The starting design was a nanobody set against a largely helical surface of a bacterial polymerase beta nucleotidyltransferase domain-containing protein. Residues are numbered sequentially along each chain, not by an antibody scheme.

Target: MEPLDQAIEVIETALGTDRIRVERIILFGSRARGEEHSDSDWDLYVLVDRDLPFSHKRRLITLIKRELARRRIPNDVIIASLTRFEQFKDHPSHLAHAIAEEGIPVR

Starting nanobody: QVQLVETGGGLVQPGGSLRLSCTASGFDFSSSIMTWYRQAPGKQRELVAVIFTDGSNTNYTDSVRGRFTISRDNTKNMVYLQMNSLKPEDTAVYYCNVNRPNSWGQGTQVTVSS

Here is the predicted structure of the unmutated complex.
Amino acid sequence: MEPLDQAIEVIETALGTDRIRVERIILFGSRARGEEHSDSDWDLYVLVDRDLPFSHKRRLITLIKRELARRRIPNDVIIASLTRFEQFKDHPSHLAHAIAEEGIPVR
Amino acid sequence: QVQLVETGGGLVQPGGSLRLSCTASGFDFSSSIMTWYRQAPGKQRELVAVIFTDGSNTNYTDSVRGRFTISRDNTKNMVYLQMNSLKPEDTAVYYCNVNRPNSWGQGTQVTVSS
């Protein structure tokens, strides 16, 4: 199974246990730009159905990163609400703008 | 052929305990995320607990957190669910699942009643 498919499975399972709906997953960074090496991070921007407190996001990201590390899948995972992404995607200095410009929807 | 067989269900009083077992075959168990689900009569199937390939990396639905413990034994291709402090609302058929390939066992009935 490809690393991207594995990462998507891990993300959806971790969030699904907490009944958080994944609306979209966007690949960004060097792999989205076609500038990757074989060991480049899988940079994934995960859009969910609601705002989550920082501590809740941190716990979920920890579960995800532990499993992906076990699988030797280098990664960077960001969780954000779809609503906030839509608000800020047109603001040039915001990360959401870079994601909207360069990202590839993978889910 | 993927096979998942749940055992250990039964009738138990509130506050009691049960241990469910799932025997797995036909896939690469040690590389698979394993999940317990349950389905009460007239309700949708719900996720109860997940165990990642790192057997200490686990997550639970809120209603069972602190009462249920998921574990795995990769040498025996087994997943377990230790259920303590059982409540009537835990009454359901419990299913073992692997997502890839998406496969389910036949389930084992847990009934919590005084």

All structures and binding effects here were computed, and none is an experimental finding.

CDR2 supplied much of the interface. Its V50 and F52 lay against target V10, T13, A14, T17 and E67, while T53, D54, S56 and N57 made polar contacts along the helix bearing target L63, R66 and E67. Binder N59 reached target T17, D18, R59 and L63. From CDR1 and CDR3, I33, N99 and R100 gathered around target E9, and the framework met the target's T17 to R19 loop.

Applied to the starting design, N57L with N99V was predicted to disfavor binding strongly. In CDR2, leucine kept its place against target L63 and R66 but could not replace asparagine's hydrogen bond to the L63 backbone. In CDR3, valine gave up the hydrogen bond to target E9. Binder S56 also released target R66, and D54 moved its salt bridge from R66 to R70. Either swap could have contributed.

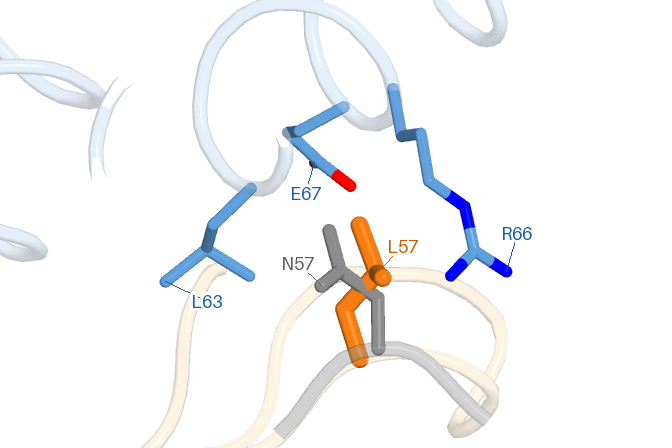
N57L beside target L63, R66 and E67, with the old side chain gray, the new one orange and target residues blue. The close-ups each come from a single predicted structure, whose polar contacts are dashed; the text counts only contacts that most of the models share.

When we introduced D54Y with N59P, we saw much looser predicted binding. Both swaps removed polar CDR2 contacts: a salt bridge to target R66, and hydrogen bonds to target D18 and R59. Proline also restricts the backbone, but the mutant had no reliable placement from which to judge the cause.

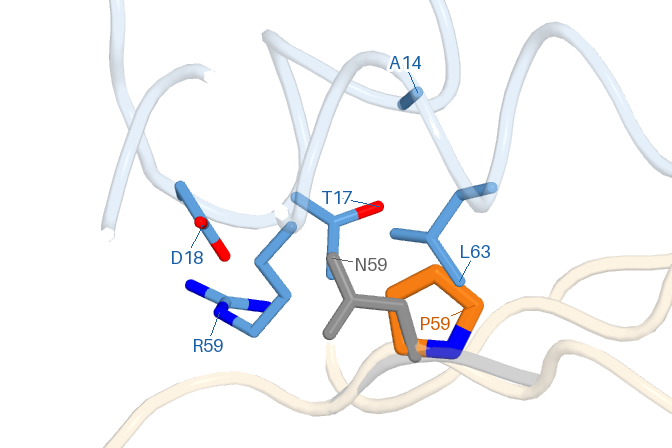
N59P overlaid on the earlier design's pose, near target T17, D18, R59 and L63.

Next, V50H with N57L was examined, and modelled binding was greatly diminished. Binder V50 had rested on target T13 and T17, where a larger, polar histidine may have fitted poorly. The complex was too uncertain to confirm this or to separate the two swaps.

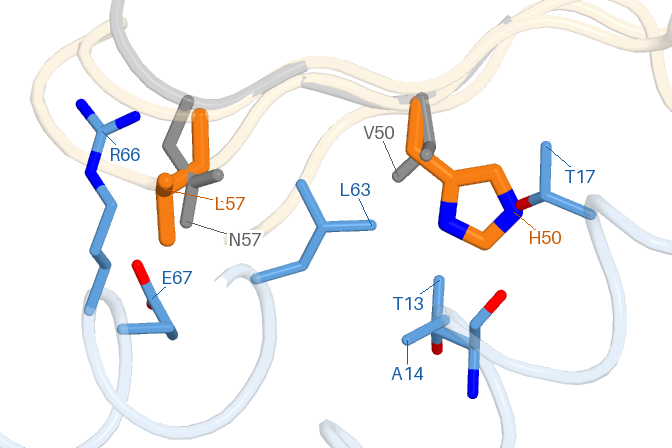
V50H and N57L overlaid on the earlier design's pose, near target T13, T17, L63 and R66.

Applied alone to the starting design, D54Y strongly disfavored binding in the prediction. Tyrosine lay against target R70 and made a backbone hydrogen bond to E67, but the salt bridge to R66 was gone, as was binder S56's bond to that arginine. A small acid probably suited this arginine-rich edge better than a neutral ring.

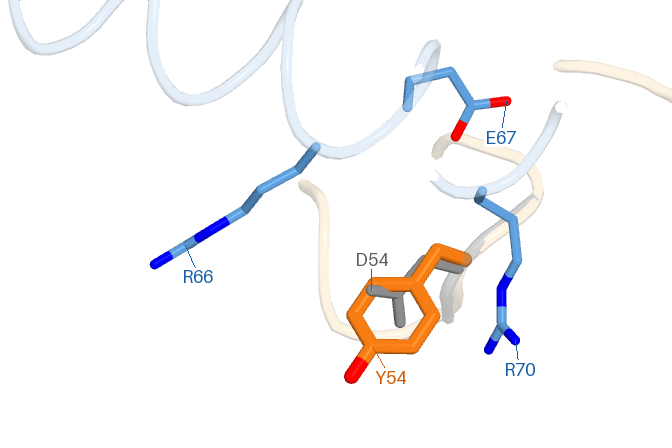
D54Y beside target R66, E67 and R70.

With G55E introduced, predicted binding held about steady. Neither glycine nor glutamate at this CDR2 position made lasting contact with the target, so the added charge had no evident partner. Binder I33 picked up target T13, but the starting design remained the best design so far.

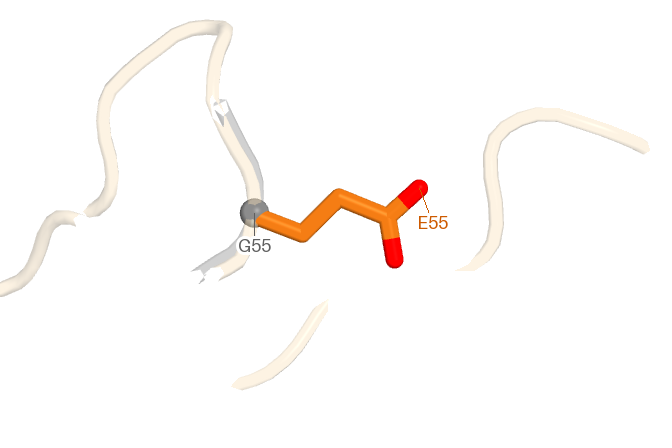
G55E, with no target residue close enough to draw.

We then examined S31D in CDR1, which enhanced computed binding. Aspartate, like serine, only grazed target R71, while binder D54 gained contact with R70. Attraction toward these arginines was a plausible reason, although no new salt bridge appeared. This mutant became the best design so far, and D31 was carried forward.

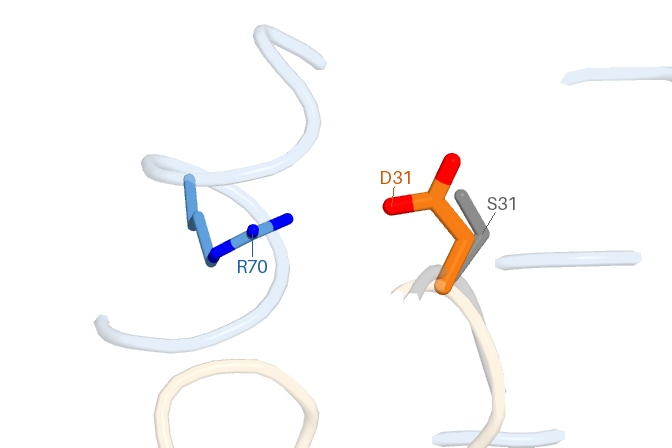
S31D near target R70.

Applied to that design, N57L with N59T was predicted to disfavor binding heavily. Binder N57 had bonded to the backbone of target L63, and N59 to the backbone of A14 as well as to D18 and R59. The shorter threonine may have lacked the reach for this network, but the mutant's placement was doubtful and neither swap could be singled out.

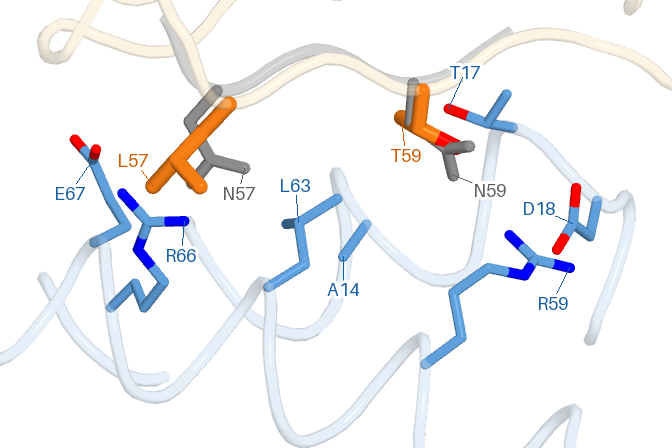
N59T and N57L near target A14, D18, R59, L63 and R66.

Introducing D31K with N57Y gave far looser modelled binding. Lysine put a positive charge near target R71, and tyrosine put a bulky ring where asparagine had met target L63 and R66. Repulsion and crowding were both possible, though no dependable complex emerged to show either.

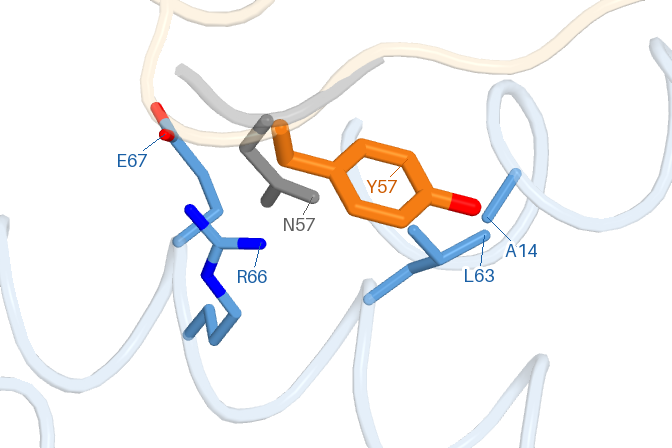
N57Y overlaid on the earlier design's pose, near target L63, R66 and E67.

The next mutant combined I33R with R100T, and predicted binding was sharply diminished. Binder I33 had covered target E9 and V10, while R100 had touched M1 and formed a salt bridge with E9. The new CDR1 arginine evidently did not make up for these two residues, and the binding arrangement was left unresolved.

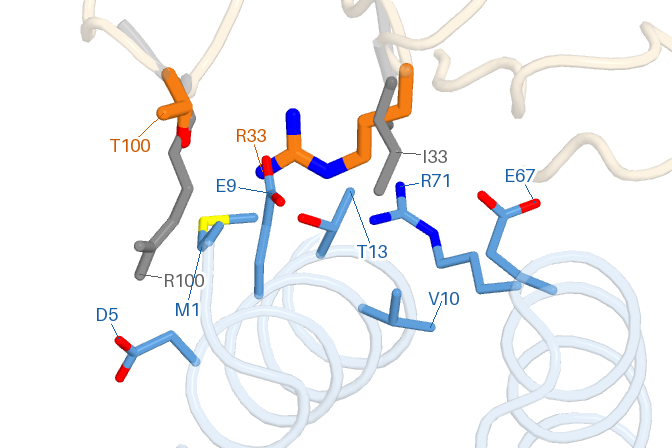
I33R and R100T overlaid on the earlier design's pose, near target M1, E9 and V10.

Applied to the best design so far, F52M was predicted to disfavor binding. Phenylalanine had touched target A14 and E67, whereas methionine kept only E67, and binder D54 lost contact with R70. In this version of CDR2, the flexible chain seemed to cover the site less well than the ring.

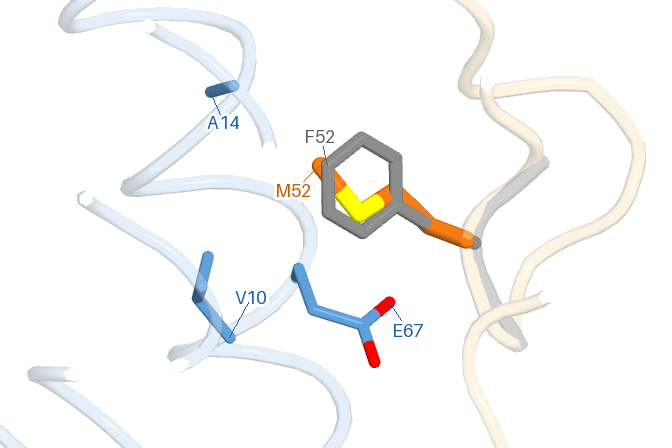
F52M beside target V10, A14 and E67.

When we introduced V50T with T53A, computed binding became much looser. T50 still touched target T13 and now hydrogen-bonded to T17. A53 kept a backbone bond to target E67 but had no hydroxyl for the side-chain bonds to E67 and R70. That loss may have outweighed new contacts from binder D31 to target R71 and F52 to V10, though V50T could also have been costly.

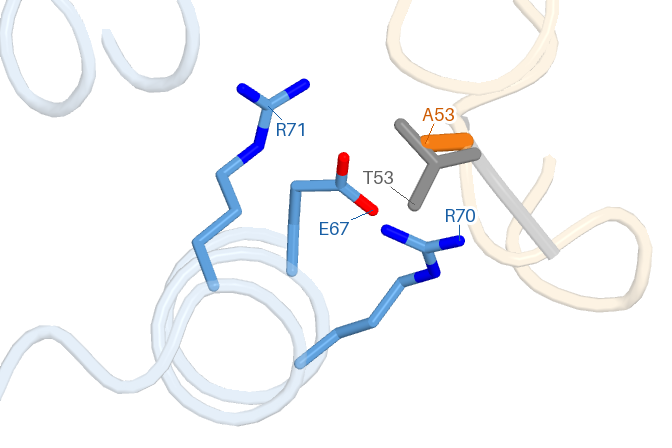
T53A beside target E67, R70 and R71.

N57L was then examined by itself, and predicted binding was greatly diminished. Leucine added contact with target E67 but gave up the bond to the L63 backbone. Binder F52 gained target V10 and L63, yet T53 lost its backbone bond to E67 and S56 its bond to R66. The loop, as it then stood, appeared to accommodate leucine at its neighbors' expense.

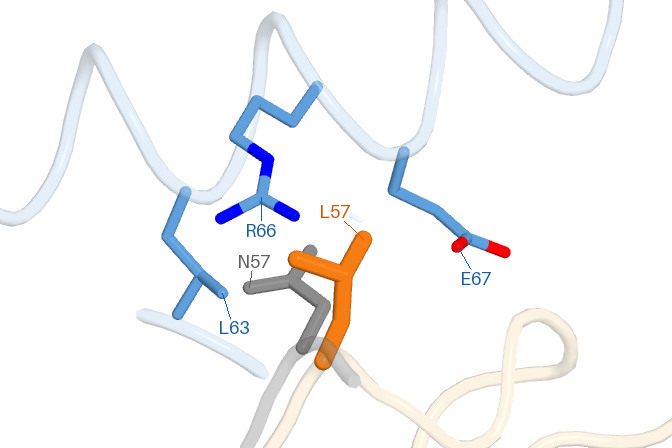
N57L beside target L63, R66 and E67.

Applied to the best design so far, S30E was roughly binding-neutral in the prediction. This CDR1 position held no steady contact before or after, and binder D54 slipped off target R70. Extra negative charge apparently did little here, so the swap was not kept.

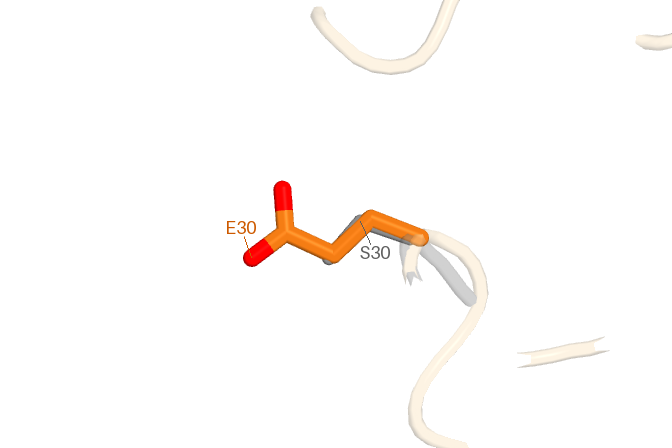
S30E, with no target residue near enough to show.

Introducing D31Y with S56A gave looser predicted binding. Tyrosine only brushed target R71 and lacked aspartate's charge, while alanine could not hydrogen-bond to target R66. Binder N59 also traded its bond to the target A14 backbone for one to T17. The cost could not be assigned to one swap.

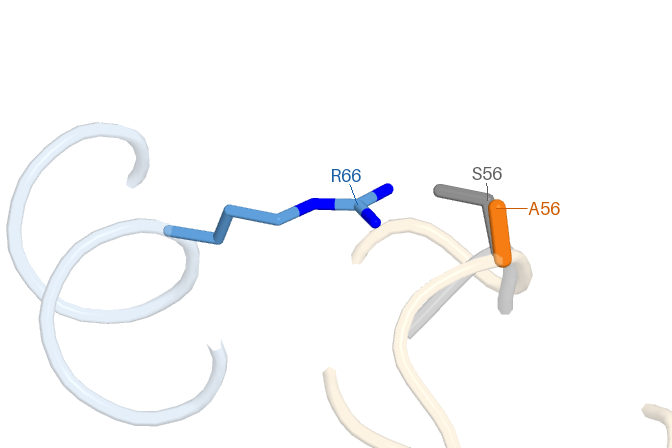
S56A beside target R66.

We next examined G55P with N57L, and modelled binding was enhanced. Proline made no lasting target contact, and leucine again lay against target L63, R66 and E67. Binder I33 gained target T13, F52 gained V10, and L47 moved from T17 to G16. Binder V50 left T17 and S56 released R66, but this time T53 kept its backbone bond to E67.

Since N57L alone had fared badly in the same background, proline made the difference, perhaps by holding CDR2 in a shape that suited leucine. Proline was not tested alone. Both swaps joined D31 in the best design so far.

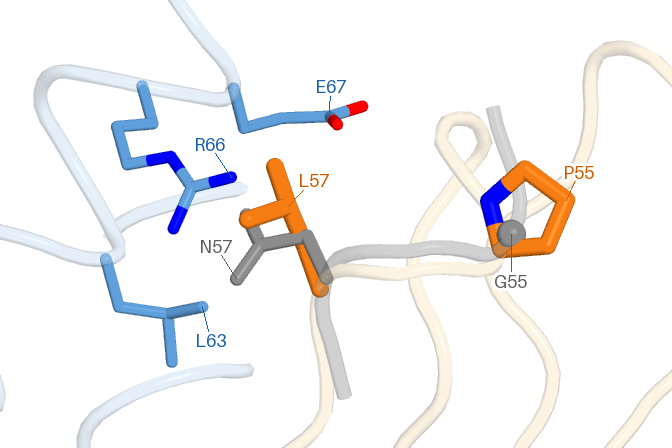
G55P and N57L near target L63, R66 and E67.

Applied to this new background, F52M was predicted to favor binding. Phenylalanine had by now spread across target V10, T13, A14, L63 and E67, and methionine retained A14, L63 and E67. Framework D62 gained a salt bridge to target R59 as binder N59 lost its bond there. The contacts did not fully explain the reversal from the earlier F52M mutant, but a flexible side chain may have fitted better alongside P55 and L57. M52 was carried forward.

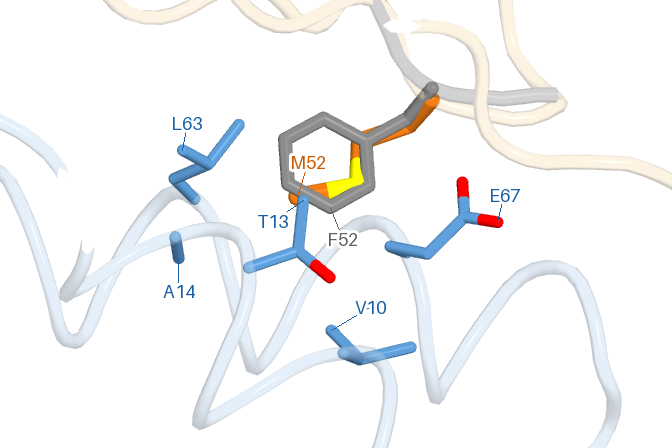
F52M beside target V10, T13, A14, L63 and E67.

When we introduced D54S with L57N, we saw far looser predicted binding. Serine still touched target R70 but lacked the charge and lost the backbone bond to E67. Asparagine restored the bond to the target L63 backbone and added one to E67. Further away, binder Q44, N59 and T61 lost bonds to the target's T17 to R19 loop, while E46, L47 and V50 regained their starting contacts there. This suggested a drift toward the earlier seating, which either swap might have caused.

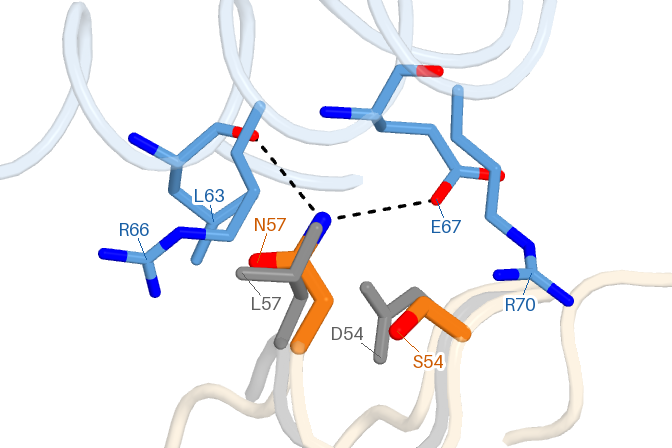
D54S and L57N near target L63, R66, E67 and R70.

I33N was examined on the best design so far, and computed binding was severely diminished. Isoleucine had covered target E9, V10 and T13, whereas asparagine left that patch and hydrogen-bonded to R71. The contacts along the target loop shifted just as in the previous mutant. Nonpolar packing at this CDR1 position probably helped seat the whole nanobody.

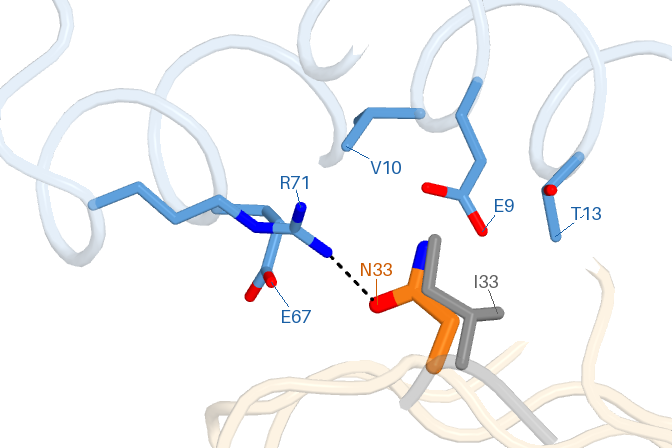
I33N near target E9, V10, T13 and R71.

The best design overall carried S31D, F52M, G55P and N57L. It was predicted to bind far better than the start, with a confidently modelled interface.

Final nanobody: QVQLVETGGGLVQPGGSLRLSCTASGFDFSDSIMTWYRQAPGKQRELVAVIMTDPSLTNYTDSVRGRFTISRDNTKNMVYLQMNSLKPEDTAVYYCNVNRPNSWGQGTQVTVSS

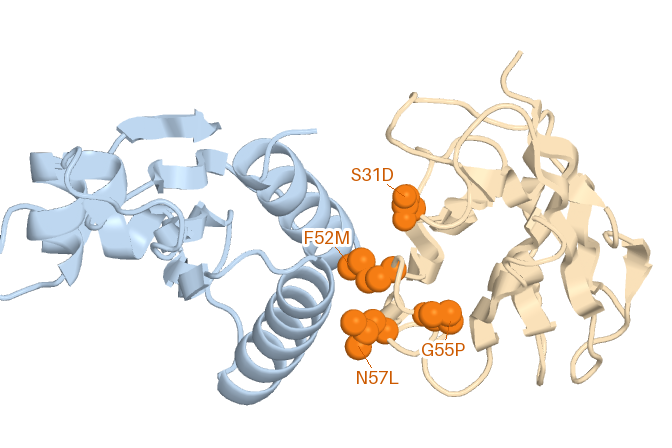
The final complex, with the target pale blue, the binder pale orange and side chains that differ from the start as orange spheres.

For this target, the predictions favor nonpolar coverage of the helices, edged by polar contacts. Binder I33 and V50 cover the patch around target V10 and T13, while M52 and L57 cover A14, L63 and the side of E67. That methionine and leucine were favored only with P55 present, so the three are best kept together. The predictions also favor small acids at binder 31 and 54, near target R70 and R71.

The remaining polar contacts are worth preserving, although the side chains involved were changed only in pairs or not at all. Binder T53 bonds to target E67, N59 to A14 and T17, and N99 to E9, with R100 alongside. Framework Q44, T61 and D62 hold target R19, D18 and R59. The predictions argue against a polar residue at binder 33, a bulky neutral one at 54, and leucine at 57 while 55 is still glycine, and they offer no reward for glutamate at 30 or 55.